# Designing a nanobody against photoactive yellow protein

The target is bacterial photoactive yellow protein: MMSFVTAEIDSGLATLSREAADAADFGIVKVDDEGKIELYNKYEAELAGVTPAAAEGRNFFTEIAPCTNNKLFHGRFKSGVEADELDTEFNYTFTYKLRPTNVAIRLKRDKESKSNWVFVKKK

The starting nanobody, numbered sequentially along its chain: QLQLVESGGGLVQAGGSLRLSCTASGSTSYSGWFRQGPGKEREFVAYINSIDSIAYYADSVKGRFTISRDNAKNTLYLQMNSLKSEDTAVYYCAAHDLRSPTNEIVWGKGTRVTVSS

The two are predicted to dock like this:
Amino acid sequence: MMSFVTAEIDSGLATLSREAADAADFGIVKVDDEGKIELYNKYEAELAGVTPAAAEGRNFFTEIAPCTNNKLFHGRFKSGVEADELDTEFNYTFTYKLRPTNVAIRLKRDKESKSNWVFVKKK
Amino acid sequence: QLQLVESGGGLVQAGGSLRLSCTASGSTSYSGWFRQGPGKEREFVAYINSIDSIAYYADSVKGRFTISRDNAKNTLYLQMNSLKSEDTAVYYCAAHDLRSPTNEIVWGKGTRVTVSS
């Protein structure tokens, strides 16, 4: 199964710049262990209908993407953070803009930098 | 759990205006208006997010319709100006329930708008 996250992005998470994140053709969201957004790229902003400036500093699961605030998505994230091990891919349906949208998801924790990432690709 | 109640529909002449209201029983994220005309599928009209209040509109209503929110009253509005016969439809309020962890969108019962020529 092919990952939609490029090797360049995947291997360079600790130093990923906003410019590099905004050049990607998939959503890139960096969050702290509680889900607070530290980086929100252009692709995800357009998908969600929320500017990066408005999203950053807010909680991804409880404020920006409430359709993820459940055991299947947010719960996987919490478990991965607690275990210090998270790298999983799955299909999901986002309801941004009140429109069901099929997406591919990757949740990844970078152990070295202790950063957490949500990757989103519209299918 | 979340309930949405629309009001403000009615009969109006082409070129006229109406204001629709949707009152929610609790706090919502992302809310909007959809409509279903005779013999048609339900279609998107307008959407506003609760984060930065940026609004999005279907091309067919841009410049004529304005969506807004009053968060203190948990109420969503749709100001409809320069109405056309094509705008005749049942208008539905929709929102994501902030307290529900499901992917479910909650819908109101709808309010009928009829635009006569």

All structures and effects on binding described here are computed predictions, not laboratory measurements.

## The starting contact surface

Binder Tyr30 lies against target Val50, Ile64, Pro66 and Leu98 and hydrogen-bonds to Ile64's backbone; Thr102 grazes target Cys67. What happens with methionine in place of Tyr30 and serine in place of Thr102?

Prediction: The variant ranks lower than the start, which remains the baseline, the best design so far. No reliable pose emerges to explain why.

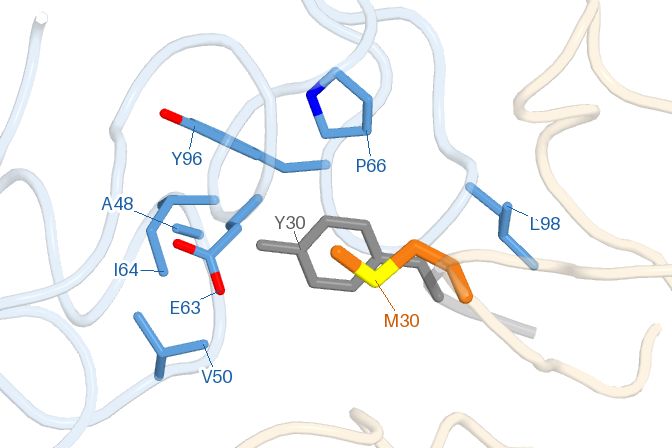
Methionine (orange) in place of Tyr30 (gray), with target Val50, Ile64, Pro66 and Leu98 (blue). These views use one predicted model apiece and draw its polar contacts as dashes; the text counts only contacts that most of the models share.

Binder Asn49 hydrogen-bonds to target Gly49's backbone, while Ile51 nestles among target Val50, Ala54, Arg58 and Ile64. How about arginine in place of Asn49 and leucine in place of Ile51?

Prediction: The pair underperforms in silico, and its contacts are uncertain.

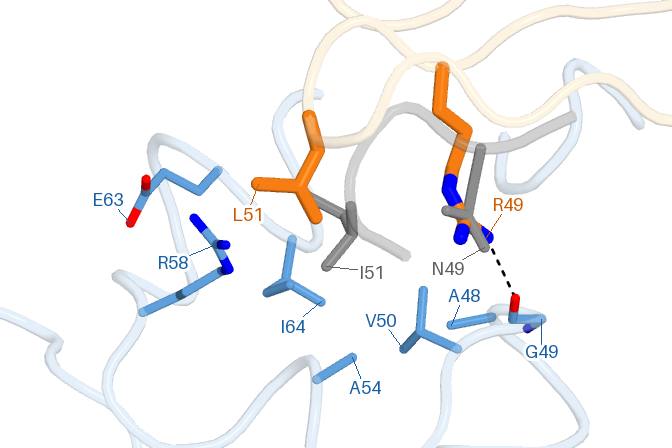
Arginine in place of Asn49 and leucine in place of Ile51, with target Gly49, Val50 and Ile64.

Binder Tyr47 touches target Lys97 and Leu98; Asp52 meets target Ala54 and hydrogen-bonds to target Thr51. What follows from phenylalanine in place of Tyr47 and glutamate in place of Asp52?

Prediction: Though conservative, these edits together are predicted to impair binding, leaving no dependable pose.

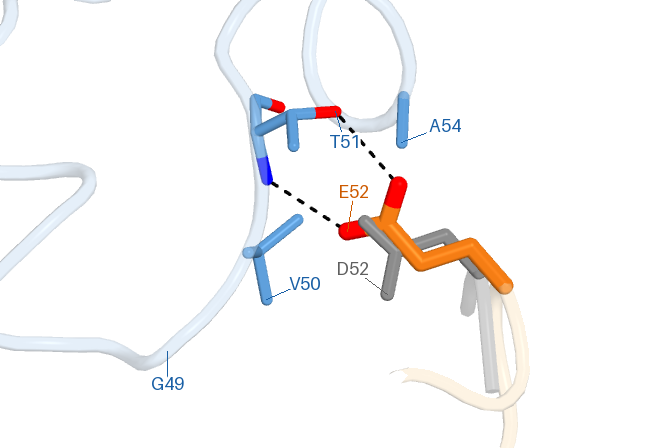
Glutamate in place of Asp52, with target Thr51 and Ala54.

Binder Ala94 brushes target Leu98, and Pro101's backbone hydrogen-bonds to target Asn70. What about tryptophan in place of Ala94 and leucine in place of Pro101?

Prediction: The calculation strongly disfavors this variant. Added bulk may be responsible, but the pose is too uncertain to tell.

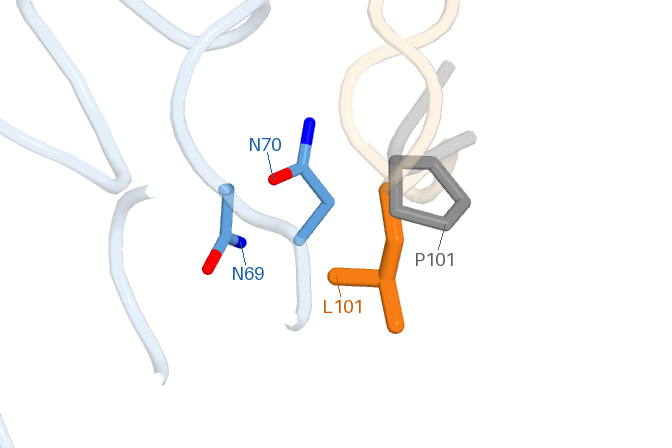
Leucine in place of Pro101, overlaid on the baseline pose, with target Asn69 and Asn70.

Binder Ser31 grazes target Leu98, and Ile105 rests on target Thr95 and Leu98. How does the nanobody fare with tyrosine in place of Ser31 and leucine in place of Ile105?

Prediction: Predicted binding is weaker, and neither new side chain can be placed reliably.

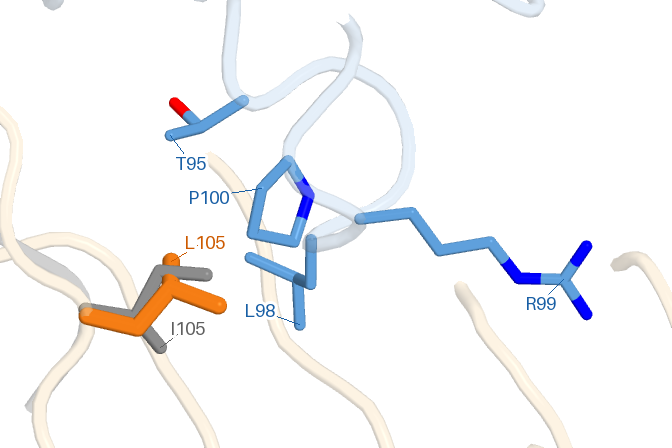
Leucine in place of Ile105, with target Thr95, Leu98 and Pro100.

## Around target Pro66 and the Thr95 to Leu98 loop

Binder Tyr30 still spans target Val50, Ile64, Pro66 and Leu98, and Pro101 bonds to target Asn70. What comes of tryptophan in place of Tyr30 and glycine in place of Pro101?

Prediction: The variant ranks higher and becomes the baseline. Trp30 gives up target Ile64 but reaches target Tyr96, Gly101 keeps the backbone bond, and binder His96 gains target Thr95. The larger ring plausibly suits this hydrophobic patch, though either edit could be responsible.

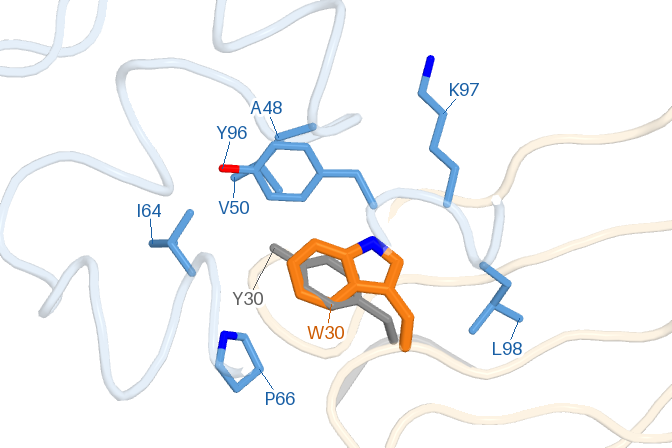
Tryptophan in place of Tyr30, with target Val50, Pro66, Tyr96 and Leu98.

Binder Tyr47 now leans on target Lys97, while Thr102 skims target Cys67. What about glutamine in place of Tyr47 and leucine in place of Thr102?

Prediction: Predicted binding is much weaker. Gln47 still meets target Lys97, and Leu102 has no stable partner; these small contact changes hardly explain the drop.

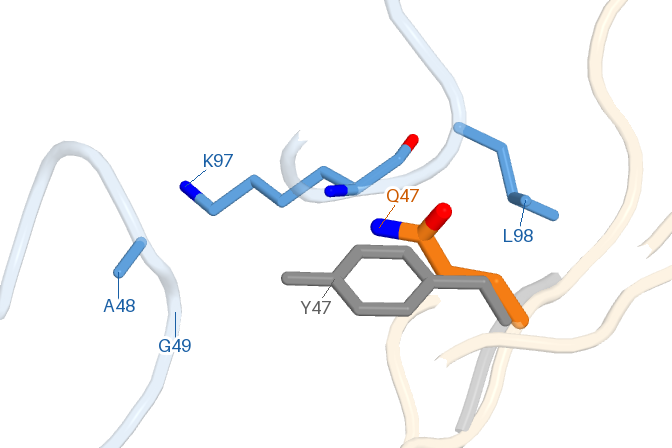
Glutamine in place of Tyr47, with target Lys97 and Leu98.

Binder His96 sits against target Pro66, Cys67 and Thr95, with Thr102 just reaching that cysteine. What happens with glutamine in place of His96 and serine in place of Thr102?

Prediction: The calculation favors the pair, and both are kept. Gln96 hydrogen-bonds to target Thr95, while Ser102 stays marginal. An amide pairing with threonine is a plausible but unisolated cause.

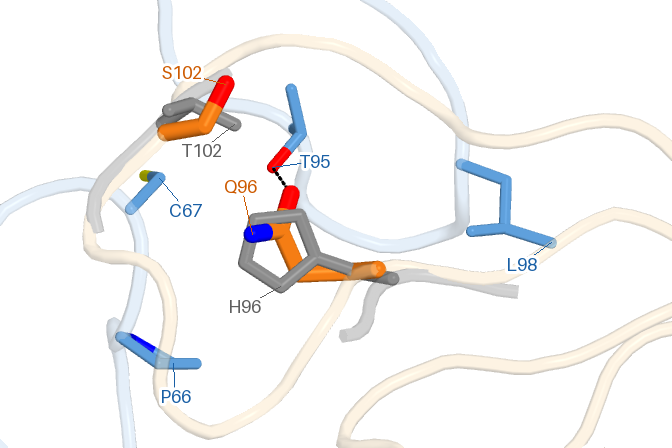
Glutamine in place of His96 and serine in place of Thr102, with target Pro66, Cys67 and Thr95.

Binder Ser29 touches target Pro66, and Ser31 brushes target Leu98. What does methionine in place of each serine do?

Prediction: The variant underperforms in silico. Both methionines merely repeat the serines' contacts, leaving the cause unclear.

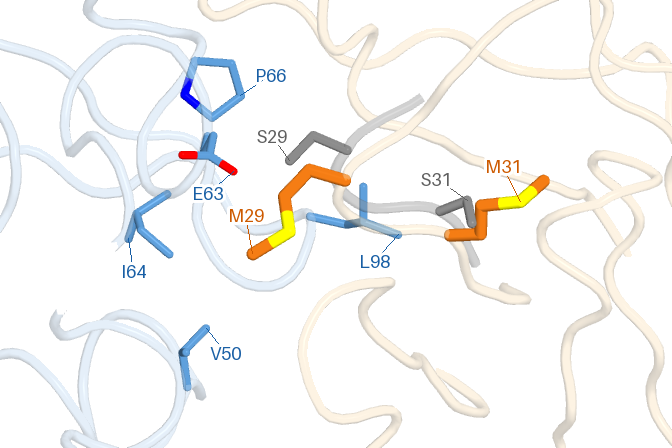
Methionine in place of both Ser29 and Ser31, with target Ile64, Pro66 and Leu98.

The binder's own Leu98 rests on target Pro66. What is the effect of alanine in place of that leucine?

Prediction: The edit is predicted to impair binding. Ala98 only skims target Thr62 and Pro66, suggesting lost hydrophobic packing.

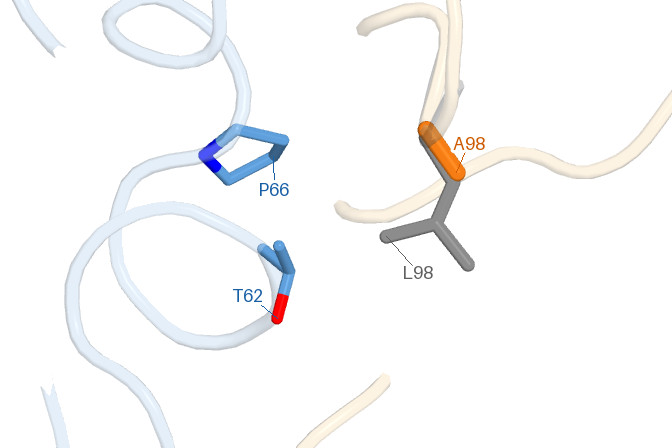
Alanine in place of binder Leu98, with target Thr62 and Pro66.

In the current baseline, Trp30 contacts target Ala48, Gly49, Tyr96, Lys97 and Leu98; Ile105 covers target Thr95, Leu98 and Pro100. How about glutamate in place of Trp30 and glutamine in place of Ile105?

Prediction: This variant ranks far lower. Both new residues touch target Leu98 and hydrogen-bond to its loop's backbone, but those bonds apparently cannot replace broad nonpolar contact.

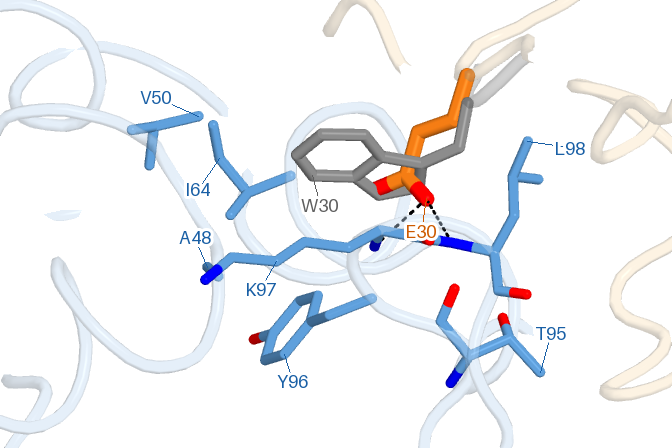
Glutamate in place of Trp30, with target Tyr96, Lys97 and Leu98.

Binder Tyr47 meets target Lys97, and binder Leu98 meets target Pro66. What results from alanine in place of both?

Prediction: The pair outperforms the baseline in silico and is carried forward. Ala47 touches target Leu98, Ala98 skims target Thr62 and Pro66, and binder Tyr56 gains target Lys97. Since Ala98 alone is disfavored, the benefit points to Ala47, perhaps by making room for Tyr56.

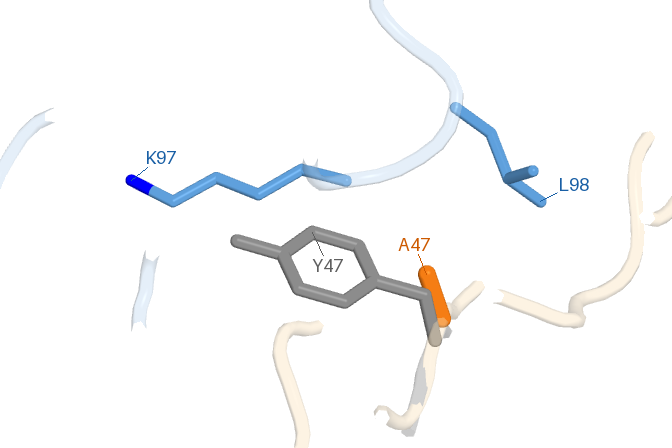
Alanine in place of Tyr47, with target Lys97 and Leu98.

Binder Ser29 still touches target Pro66. What does methionine in place of Ser29 do alone?

Prediction: Predicted binding is stronger, and the edit joins the baseline. Met29 reaches target Ile64 and Pro66, probably extending the hydrophobic contact. Binder Trp30 gains a hydrogen bond to target Ala48's backbone, and Asp52 one to target Thr51. The earlier methionine pair may have suffered from Met31 or from its different baseline.

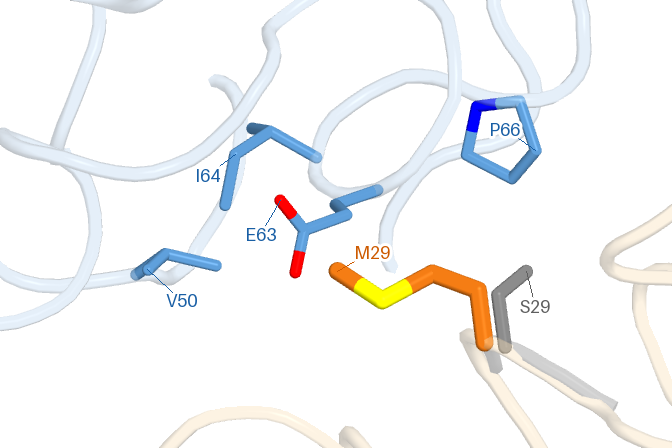
Methionine in place of Ser29, with target Ile64 and Pro66.

## The target's Thr93 strand, Val50 patch and neighboring loops

Binder Asn103 hydrogen-bonds to target Thr93's backbone. What changes with threonine in place of Asn103?

Prediction: The ranking is essentially unchanged, and Asn103 stays. Thr103 lies against target Tyr92, which may offset the lost bond.

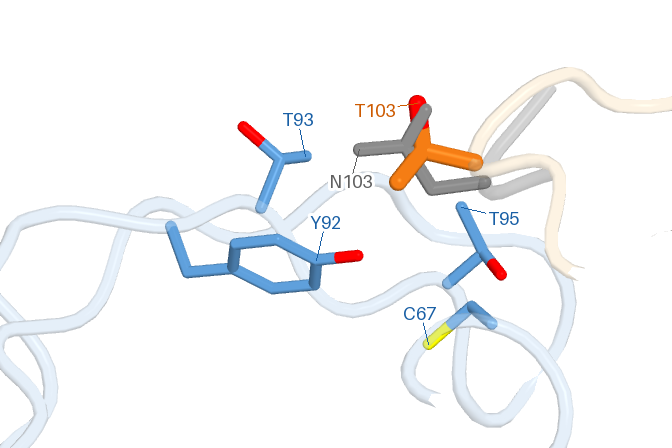
Threonine in place of Asn103, with target Tyr92 and Thr93.

Binder Trp30 bridges target Ala48, Gly49 and Tyr96 through Leu98; Ile51 contacts target Val50, Ala54, Arg58 and Ile64. What about leucine in place of Trp30 and tyrosine in place of Ile51?

Prediction: The pair is heavily disfavored by the calculation. Without a trustworthy pose, poor shape matching is only a guess.

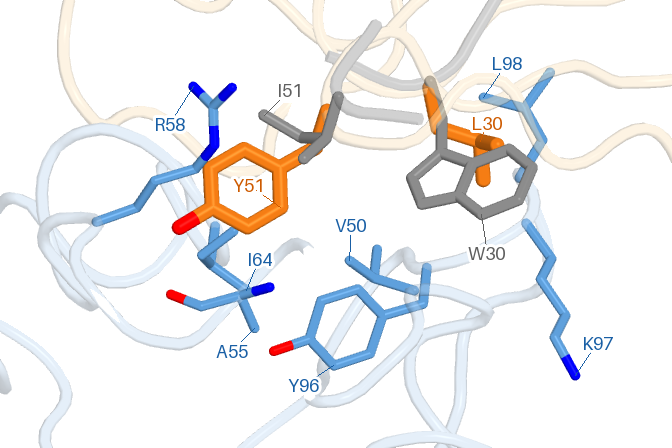
Leucine in place of Trp30 and tyrosine in place of Ile51, overlaid on the baseline pose, with target Val50, Arg58 and Tyr96.

Binder Asn49 bonds to target Gly49, beside Ile51 on the target's Val50 patch. What follows from tyrosine in place of Asn49 and tryptophan in place of Ile51?

Prediction: Predicted binding is far weaker. Tyr49 touches target Val50 and bonds to target Glu63's backbone, Trp51 meets target Arg58 and Glu63, and binder Ile54 gains target Val50. However, Met29 loses target Ile64, and Trp30 loses target Ala48 and Gly49, suggesting that the bulky rings displace their neighbors.

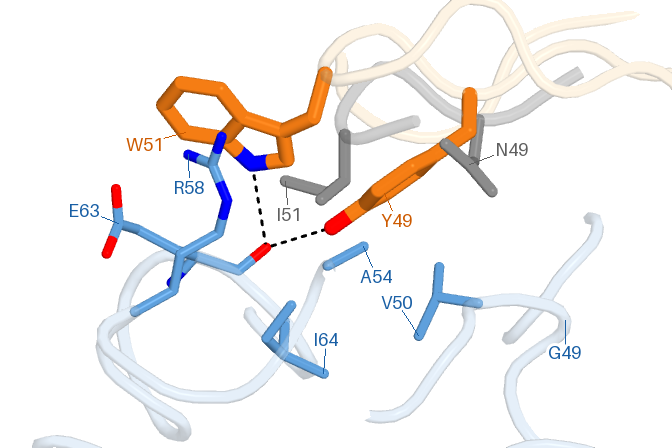
Tyrosine in place of Asn49 and tryptophan in place of Ile51, with target Val50, Arg58 and Glu63.

Binder Ser102 scarcely reaches target Cys67. How does methionine in place of Ser102 fare?

Prediction: It ranks lower. Met102 is equally peripheral, so the contacts offer no explanation.

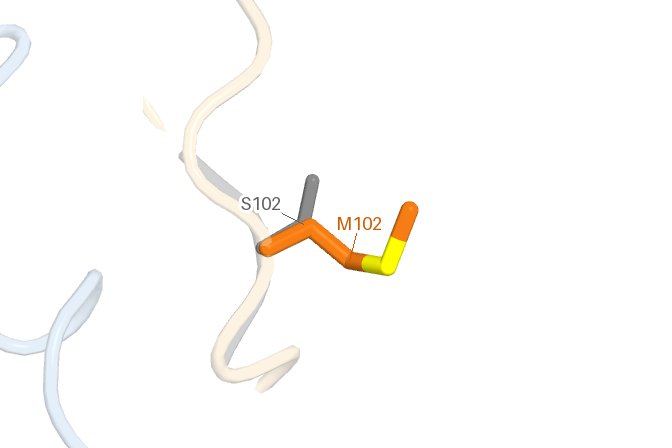
Methionine in place of Ser102, with no target residue near enough to draw.

Binder Gly32 grazes target Leu98, and Tyr56 rests on target Gly49 and Lys97. What happens with glutamate in place of Gly32 and proline in place of Tyr56?

Prediction: These edits are predicted to impair binding severely. Glu32 meets target Leu98 and forms a salt bridge with target Arg99, but Pro56 makes no lasting contact. Binder Met29, Trp30 and Phe34 lose target Ile64, Tyr96 and Leu98, respectively. The lost packing seems to outweigh the new charge pair.

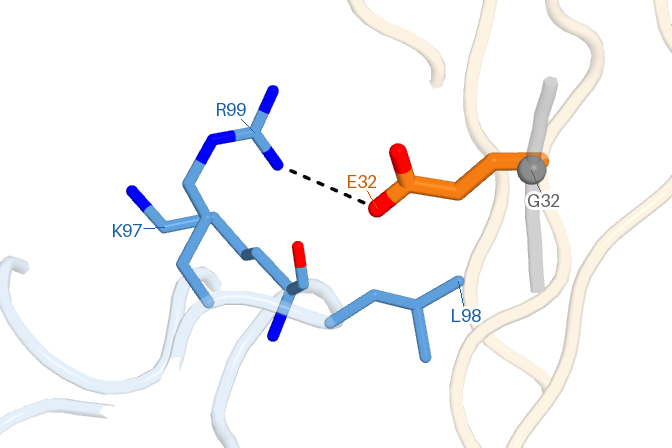
Glutamate in place of Gly32, with target Lys97, Leu98 and Arg99.

## The whole interface

The best design carries Met29, Trp30, Ala47, Gln96, Ala98, Gly101 and Ser102. It ranks far higher than the start, with a confidently predicted interface.

Its sequence: QLQLVESGGGLVQAGGSLRLSCTASGSTMWSGWFRQGPGKEREFVAAINSIDSIAYYADSVKGRFTISRDNAKNTLYLQMNSLKSEDTAVYYCAAQDARSGSNEIVWGKGTRVTVSS

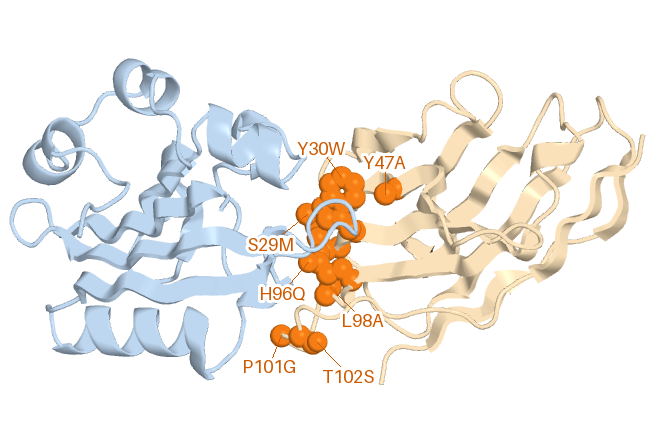
The final complex, with the target pale blue, the binder pale orange and changed side chains as orange spheres.

The predictions favor hydrophobic coverage of target Val50, Ile64, Pro66 and Leu98. On the binder, that means a large aromatic at 30, a flexible methionine at 29, isoleucines at 51 and 105, and Phe34. A small alanine at 47 is favored beside aromatic Tyr56.

Around this core, the favored design makes hydrogen bonds from binder Asn49 to target Gly49, Asp52 to target Thr51, Gln96 to target Thr95, and Gly101's backbone to target Asn70. Binder position 103 accepts asparagine or threonine, while 102 does better with serine than methionine.

The calculation disfavors polar replacements at 30 and 105 together, bulky rings at 49 and 51 together, and a salt bridge gained at the expense of packing. These warnings come from paired edits, so they apply most firmly to the combinations tried.